# Reading a nanobody interface on a DUF4111 protein

An isoleucine on a surface loop gives this site its character: a branched, oily side chain set among mostly polar neighbours. It belongs to the target, a DUF4111 domain-containing protein from Clostridium sp. JN-9, of which the sequence here may be one domain. The binder is a 117-residue nanobody.

Target sequence: MVTIDNATYIILNLCRVLAYVQDGLVLSKKEGGEWGLKNIHRKYQGLIKEALVCYTSDQNMIPNASLAVEYCKYMKNNIGL

Starting nanobody: QVQLQESGGGLVEAGGSLRLSCLGSGLSFSLASMGWFRQAPGKEREFVASIVASGSVTNYADSVKGRFTISRDNAKNTVYLQMSSLKPEDTAVYYCAGARSKSPTVWGQGTQVTVSS

Predicted complex (target, then binder):
């Protein structure tokens, strides 16, 4: 379940895992978000950008919850989960 | 004491425009991500729009993208929702929310928006 308390970490960590699975990259959360902005479907770019800005400024994001659930399903499918 | 108070709701004809305001008190507004949610009768509350503390990043639900604009004025502790091209399906109670690190999410009381056809 994606909540205000965990959204930033879930969104960025899925970027990190996909970068590792696809390209063998070992990235920080910040680097994972930056990679995601370049490599993940355009539909999710706003969600990832919000997560990245909030993470780097130590703030909670207010996620679009339905889009976040869709993103998680999309990312898990691409990772092979 | 942290409080959010919405205003600007009302009755408007389809195709019309309306501007909602959310005034914050008792919080460091410049440190909070802010958002608008809405709840129509018999439906779950849904995300409408969000804006990060600096104002640099915004996000919108697909159903309102291109018609609604979220903005903030941190000097006035206020977040706005400019609604244009309103449709009857936009009818709902609109809630403002603020999220700060290590603090509970703050919600306003809501303001009714009714779009007549």
């Amino acid at each position: 379940m994606v909540t205000i308390d965990n959204a930033t970490y879930i969104i960025l960590n899925l970027c990190r895992v996909l970068a590792y699975v696809q390209d063998g990259l070992v990235l920080s959360k910040k680097e994972g978000g930056e990679w995601g902005l370049k490599n993940i479907h355009r539909k999710y770019q706003g969600l990832i950008k919000e997560a990245l800005v909030c993470y780097t400024s130590d703030q909670n994001m207010i996620p679009n919850a339905s889009l976040a659930v869709e993103y998680c399903k999309y990312m898990k499918n691409n990772i092979g989960l | 004491q942290v409080q959010l108070q919405e205003s600007g709701g009302g009755l408007v004809e389809a195709g019309g425009s309306l501007r909602l305001s959310c005034l914050g008190s008792g919080l460091s507004f410049s440190l909070a991500s802010m958002g608008w949610f809405r709840q129509a009768p018999g439906k779950e509350r849904e995300f409408v729009a969000s804006i990060v503390a600096s104002g640099s990043v915004t996000n919108y639900a697909d159903s309102v993208k291109g018609r609604f604009t979220i903005s903030r004025d941190n000097a006035k502790n206020t977040v706005y929702l400019q609604m244009s091209s309103l449709k009857p399906e936009d009818t709902a109670v609109y809630y403002c929310a603020g999220a700060r690190s290590k603090s509970p999410t703050v919600w306003g009381q809501g303001t009714q928006v009714t779009v007549s056809s």

All structures and binding effects here are inferred by computation, not observed. Residues are numbered sequentially along each chain, without an antibody numbering scheme.

That isoleucine, the target's Ile62, starts out surrounded by binder residues Ser33, Phe37, Phe47, Ser50 and Ala99. Nearby, the binder's CDR2 loop lies against a target helix bearing Gly46, Lys49, Glu50 and Val53. Each round tests a binder mutation on the incumbent, the best design so far.

## Round 1: S101R

What happens when a serine in CDR3 becomes arginine?

Prediction: S101R is expected to boost binding, and it joins the incumbent. Ser101 only grazes the target's Asp58 and Asn60, whereas arginine rests against Asp58 and Gln59 and forms a salt bridge with Asp58. Its length and positive charge plausibly suit this acidic, polar loop.

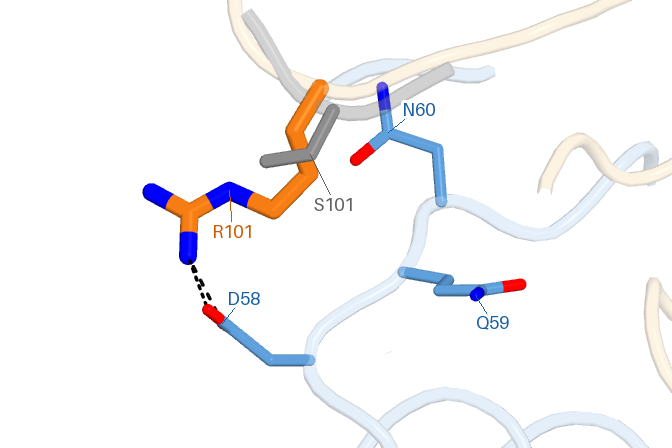
S101R beside target Asp58, Gln59 and Asn60, with the old side chain in gray, the new one in orange and target residues in blue. Only one of the repeated predictions is pictured each time, with dashes for its possible hydrogen bonds; the text counts only contacts that most of the models share.

## Round 2: S28P

How does a proline fare at position 28 of CDR1?

Prediction: The mutation is predicted to boost binding and is carried forward. Neither residue keeps steady contact with the target, so contacts do not explain the gain. Proline restricts the backbone and may steady the loop.

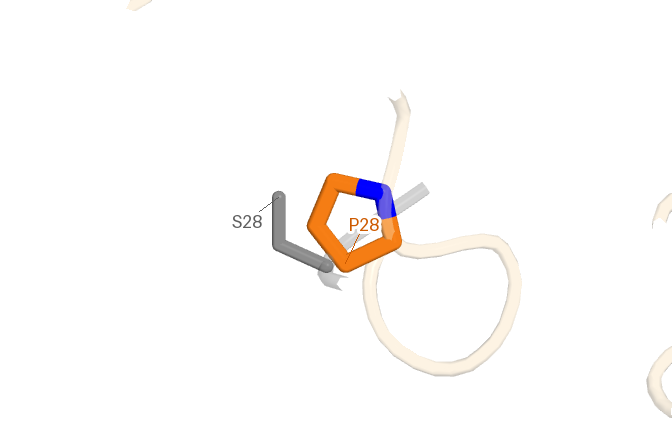
S28P, with no target residue close enough to draw.

## Round 3: V57K

What follows from exchanging a CDR2 valine for lysine?

Prediction: V57K is predicted to diminish binding sharply. Val57 lies against the target's Lys49, Glu50 and Val53. With lysine, the nanobody docks differently, and the new side chain finds the target's Glu31 and Val26 backbone instead. The original patch probably prefers a compact nonpolar group to a charge beside Lys49.

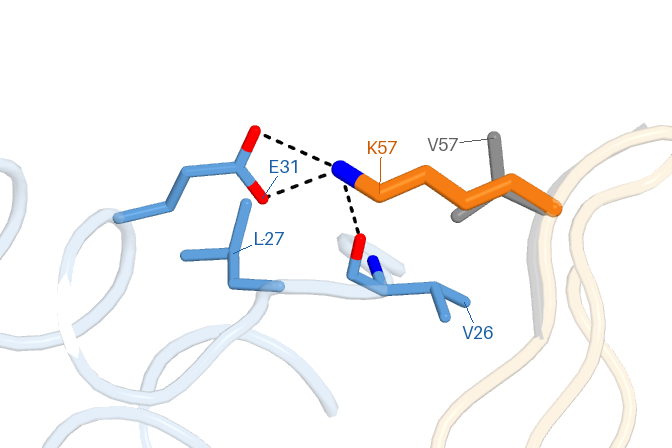
V57K with target Val26, Leu27 and Glu31, the old binder laid onto the new pose.

## Round 4: G35D

What does aspartate do in place of the glycine ending CDR1?

Prediction: A large drop in binding is expected. Gly35 just brushes the target's Ile62, and the mutant has no reliable modelled pose. An added side chain may crowd the isoleucine, while burying a charge would also be costly.

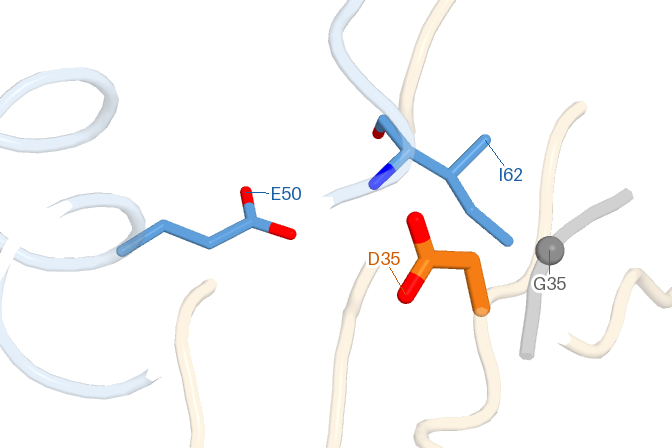
G35D near target Glu50 and Ile62.

## Round 5: R101V

How does valine compare with arginine at position 101?

Prediction: Valine greatly diminishes predicted binding. The salt bridge to target Asp58 and the packing on Gln59 disappear, and Val101 merely skims the target's Gln22, suggesting a shifted binder. Binder Ser50 also loses a hydrogen bond that the incumbent makes to the Ile62 backbone.

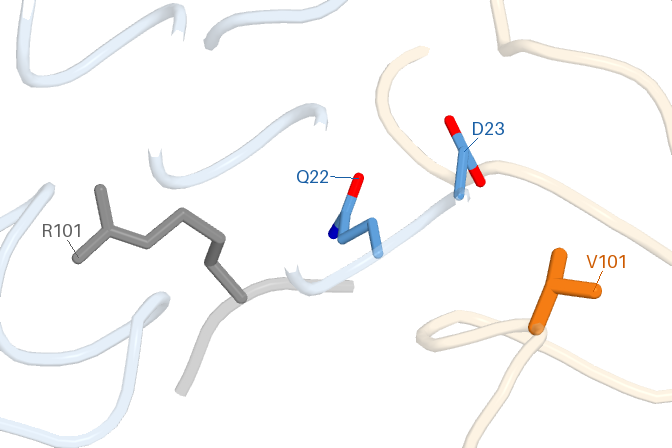
R101V with target Gln22 and Asp23, the old binder laid onto the new pose.

## Round 6: G35R

And if Gly35 becomes a positively charged arginine?

Prediction: This too is predicted to diminish binding severely. The light touch on target Ile62 gives way to a complex that cannot be modelled with confidence. Since both charges fare badly, lack of room is a likely cause, though no neutral side chain is tested.

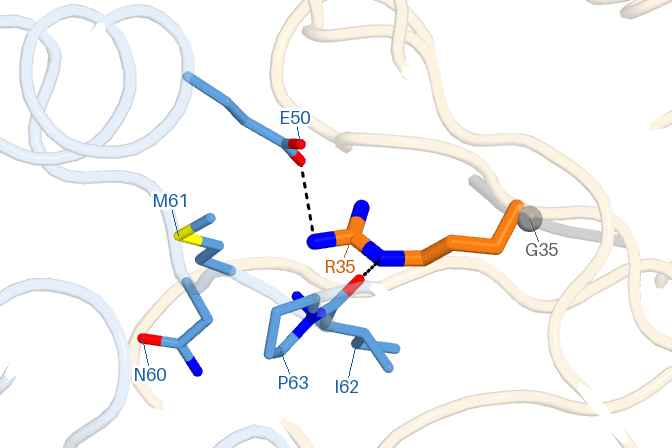
G35R near target Glu50 and the Asn60 to Pro63 stretch.

## Round 7: S50K

What comes of lysine at position 50 in CDR2?

Prediction: Computed binding falls steeply. The binder's Ser50 hydrogen-bonds to the target's Glu50 and Ile62 backbone while nestling against Ile62. Lysine could in principle pair with the glutamate, but no dependable pose emerges, perhaps because it is too long for the gap.

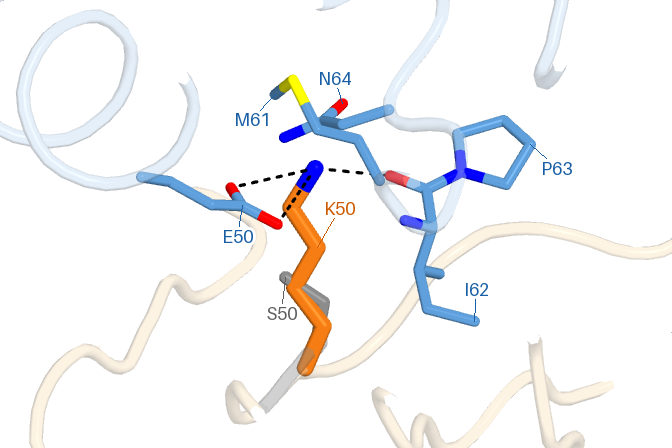
S50K near target Glu50, Met61, Ile62, Pro63 and Asn64.

## Round 8: R101P

What is the effect of proline at position 101?

Prediction: Binding is expected to stay about level, so arginine remains. Proline keeps contact with target Gln59 but gives up Asp58, and binder Ala99 loses its contact with target Ile4. The salt bridge therefore seems dispensable in this design; loop stiffening might compensate.

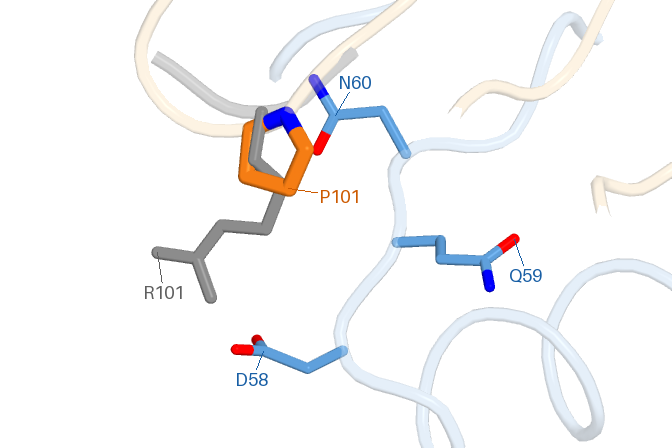
R101P beside target Asp58, Gln59 and Asn60.

## Round 9: N59R

How does the design respond when a CDR2 asparagine becomes arginine?

Prediction: N59R is predicted to diminish binding substantially. Binder Asn59 hydrogen-bonds to the target's Gly46 backbone and Glu50; arginine touches both residues but bonds to neither. Binder Ser33 and Ala53 gain hydrogen bonds to target Gln59, while packing on target Cys54 and Ile4 is lost. The short amide apparently fits the helix better.

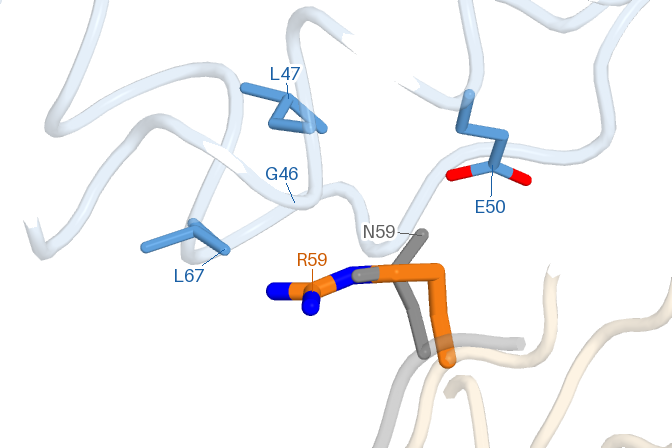
N59R near target Gly46, Leu47, Glu50 and Leu67.

## Round 10: A99Y

What happens when tyrosine replaces the alanine in CDR3?

Prediction: The mutation is expected to diminish binding heavily. Ala99 tucks against the target's Ile4 and Ile62, while the tyrosine variant cannot be placed with confidence. These nonpolar neighbours probably leave too little space for a ring.

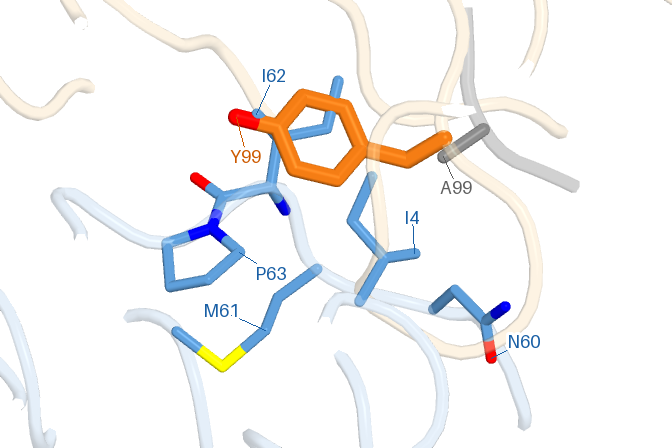
A99Y laid onto the earlier design's pose, with target Ile4 and Asn60 to Pro63.

## Round 11: A99M

What about a flexible methionine at the same position?

Prediction: Predicted binding again drops sharply. Methionine is chemically suited to the target isoleucines that Ala99 touches, yet no trustworthy pose results. Together, these mutations point to size as the limit.

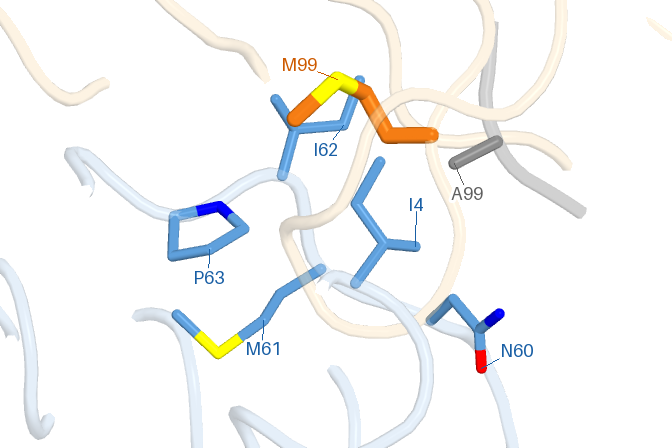
A99M laid onto the earlier design's pose, with target Ile4 and Asn60 to Pro63.

## Round 12: L31R

How does trading a CDR1 leucine for arginine turn out?

Prediction: L31R is predicted to boost binding and enters the incumbent, alongside Pro28 and Arg101. Leu31 hardly reaches the target's Gln59, whereas arginine hydrogen-bonds to the target's Asp58 backbone. A polar residue may suit this edge better than an oily one.

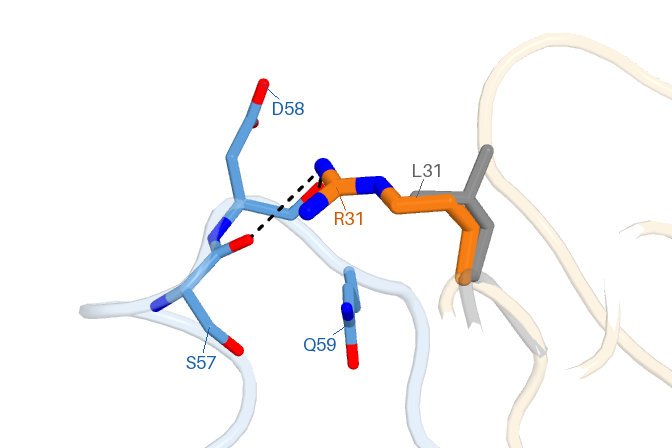
L31R beside target Ser57, Asp58 and Gln59.

## Round 13: R31K

Does it matter which basic residue occupies position 31?

Prediction: Lysine leaves expected binding essentially unchanged, and arginine stays. Lys31 loses the bond to the target's Asp58 backbone and only brushes Gln59, so that bond is unlikely to explain the previous gain by itself.

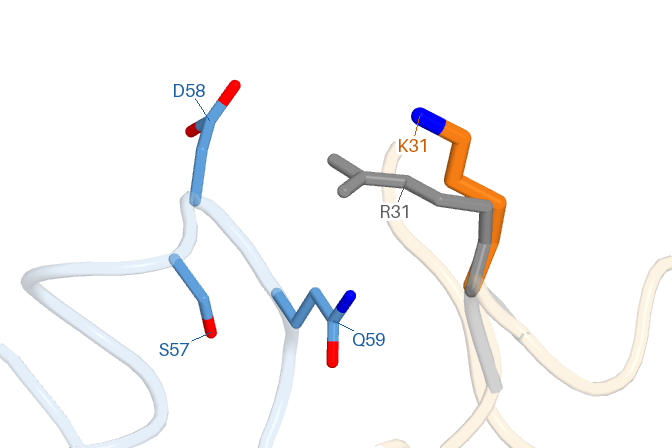
R31K beside target Ser57, Asp58 and Gln59.

## Round 14: R101E

What does reversing the charge at position 101 do?

Prediction: R101E diminishes predicted binding. In the incumbent, Arg101 pairs with target Asp58, lies along Gln59 and Asn60, and hydrogen-bonds to Tyr9. Glutamate barely meets the loop, possibly repelled by Asp58. Other binder residues gain contacts with Asn60 and Met61, but Ser33 and Ser50 each give up an interaction with Ile62.

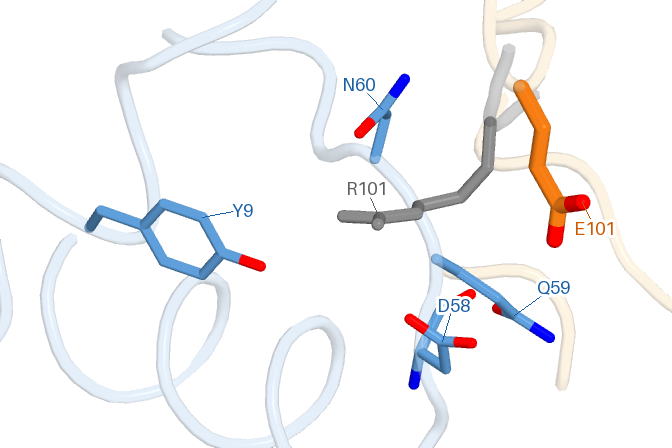
R101E near target Tyr9, Asp58, Gln59 and Asn60.

## Round 15: R101P

How does proline at position 101 fare now that Arg31 is present?

Prediction: This time it is predicted to diminish binding. Proline only skims target residues 58 to 60, losing the salt bridge and the Tyr9 bond. Binder Ala53 gains a backbone bond to target Gln59, while Val52 leaves target Cys54. Arginine has a wider set of contacts here than in round 8, which may make it costlier to replace.

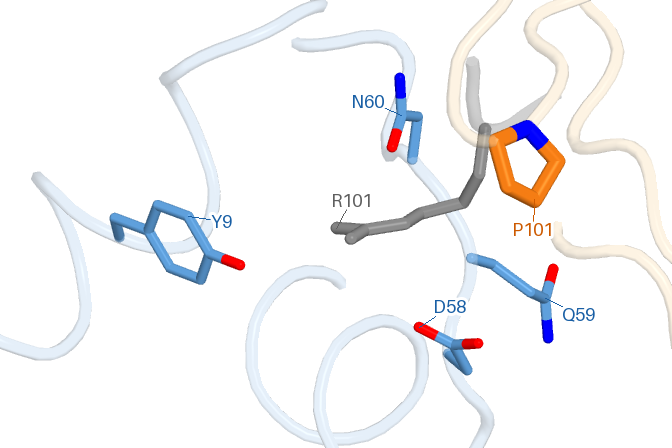
R101P near target Tyr9, Asp58, Gln59 and Asn60.

## Round 16: S33T

What difference does an extra methyl group make at position 33 of CDR1?

Prediction: A boost in binding is predicted, and Thr33 joins the incumbent. It preserves serine's hydrogen bond to the target's Asn60 backbone and its packing on Ile62, while also reaching Met61. Elsewhere in the binder, Phe47 meets Ile62, Val52 moves from target Cys54 to Glu50, and the Arg100 backbone bonds to Asn60. Ser50 loses its Ile62 backbone bond and Arg101 leaves Asn60, but overall the fit seems snugger.

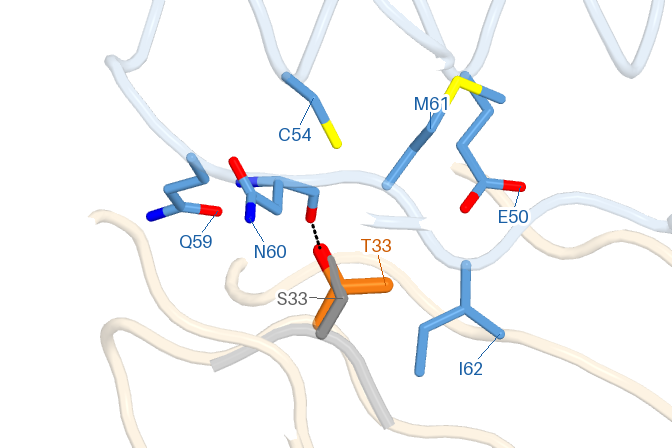
S33T near target Glu50, Cys54 and Gln59 to Ile62.

## Round 17: T33V

What if that threonine becomes the similarly shaped valine?

Prediction: T33V is expected to diminish binding. Valine lies against target Gln59, Asn60 and Ile62, but loses Met61 and cannot form the side-chain bond to Asn60. Although binder Ala53 gains a backbone bond to Gln59, the comparison suggests that the hydroxyl matters.

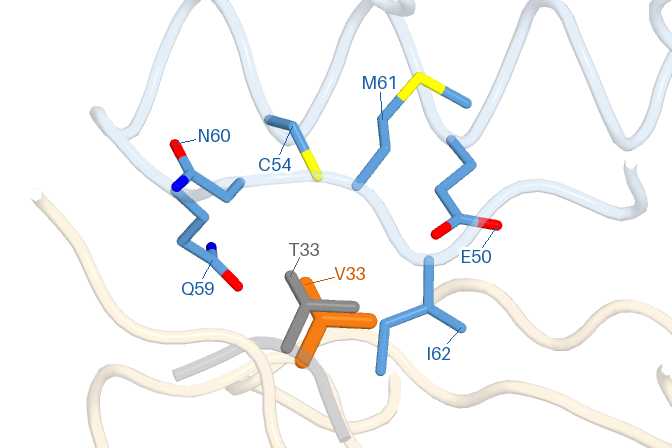
T33V near target Glu50, Cys54 and Gln59 to Ile62.

## Round 18: R31T

How does a short, neutral threonine compare at position 31?

Prediction: Computed binding is much the same, so Arg31 is retained. Both residues only graze target Gln59 in this design. Binder Ser30 and Arg101 gain contacts with the target loop as Arg100 loses its Asn60 bond. Positive charge appears unnecessary here.

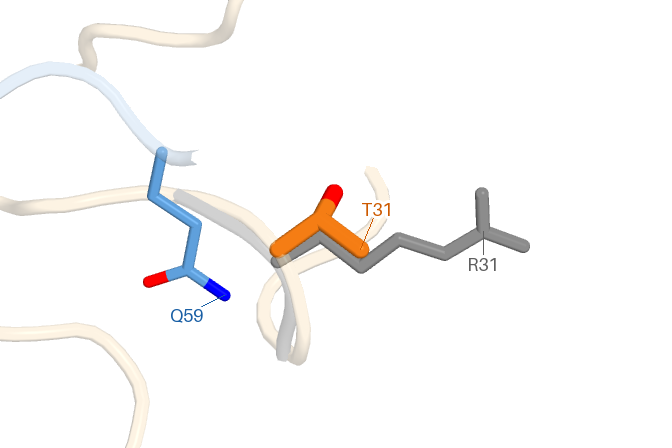
R31T beside target Gln59.

## Round 19: N59H

What results from histidine at the binder's position 59?

Prediction: Histidine is predicted to diminish binding greatly. It still touches target Gly46 but trades asparagine's bonds to Gly46 and Glu50 for one to Asn64. Binder Val52 also loses target Glu50, and Arg100 loses Asn60. As with arginine, a larger polar group seems unable to reproduce the amide's geometry.

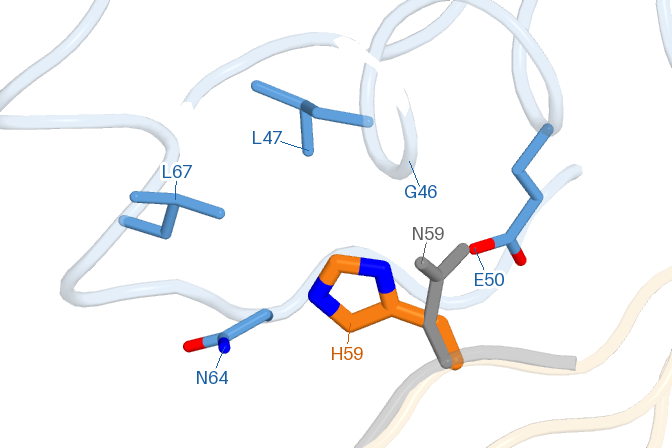
N59H near target Gly46, Leu47, Glu50, Asn64 and Leu67.

## The final design

The best design overall carries S28P+L31R+S33T+S101R. It is predicted to bind far better than the starting nanobody, and its interface is modelled with confidence.

Final sequence: QVQLQESGGGLVEAGGSLRLSCLGSGLPFSRATMGWFRQAPGKEREFVASIVASGSVTNYADSVKGRFTISRDNAKNTVYLQMSSLKPEDTAVYYCAGARRKSPTVWGQGTQVTVSS

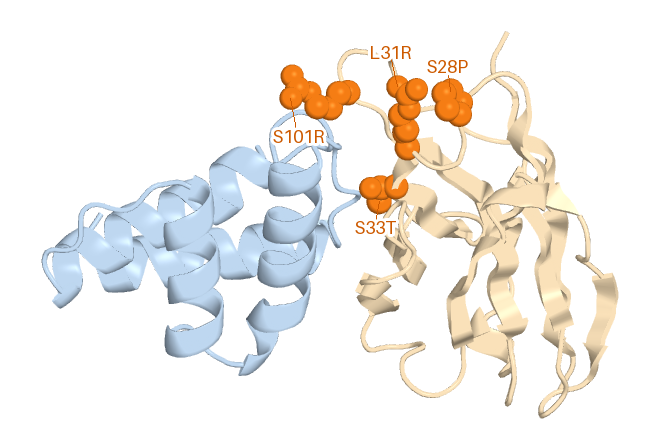
The final complex, with the target in pale blue, the binder in pale orange and side chains that differ from the start as orange spheres.

## What this target wants

The predictions favor a close fit around the target's Ile62. Binder Phe37 and Phe47 supply aromatic walls, though neither is varied here, while Gly35, Ser50 and Ala99 are best kept small. Threonine is preferred at binder position 33, combining nonpolar packing with a hydroxyl for the target's Asn60 backbone.

Along the target helix, the models favor a compact nonpolar Val57 against Lys49 and Val53, with binder Ser50 and Asn59 offering short hydrogen-bonding groups to Glu50. Near the target's Asp58, arginine is the most dependable choice tried at binder position 101. Position 31 accepts several polar residues, and Pro28 appears to help indirectly.

The predictions argue against bulk beside Ile62, valine or glutamate at binder position 101, and long basic side chains at binder positions 50, 57 and 59, however inviting the target's nearby glutamate looks.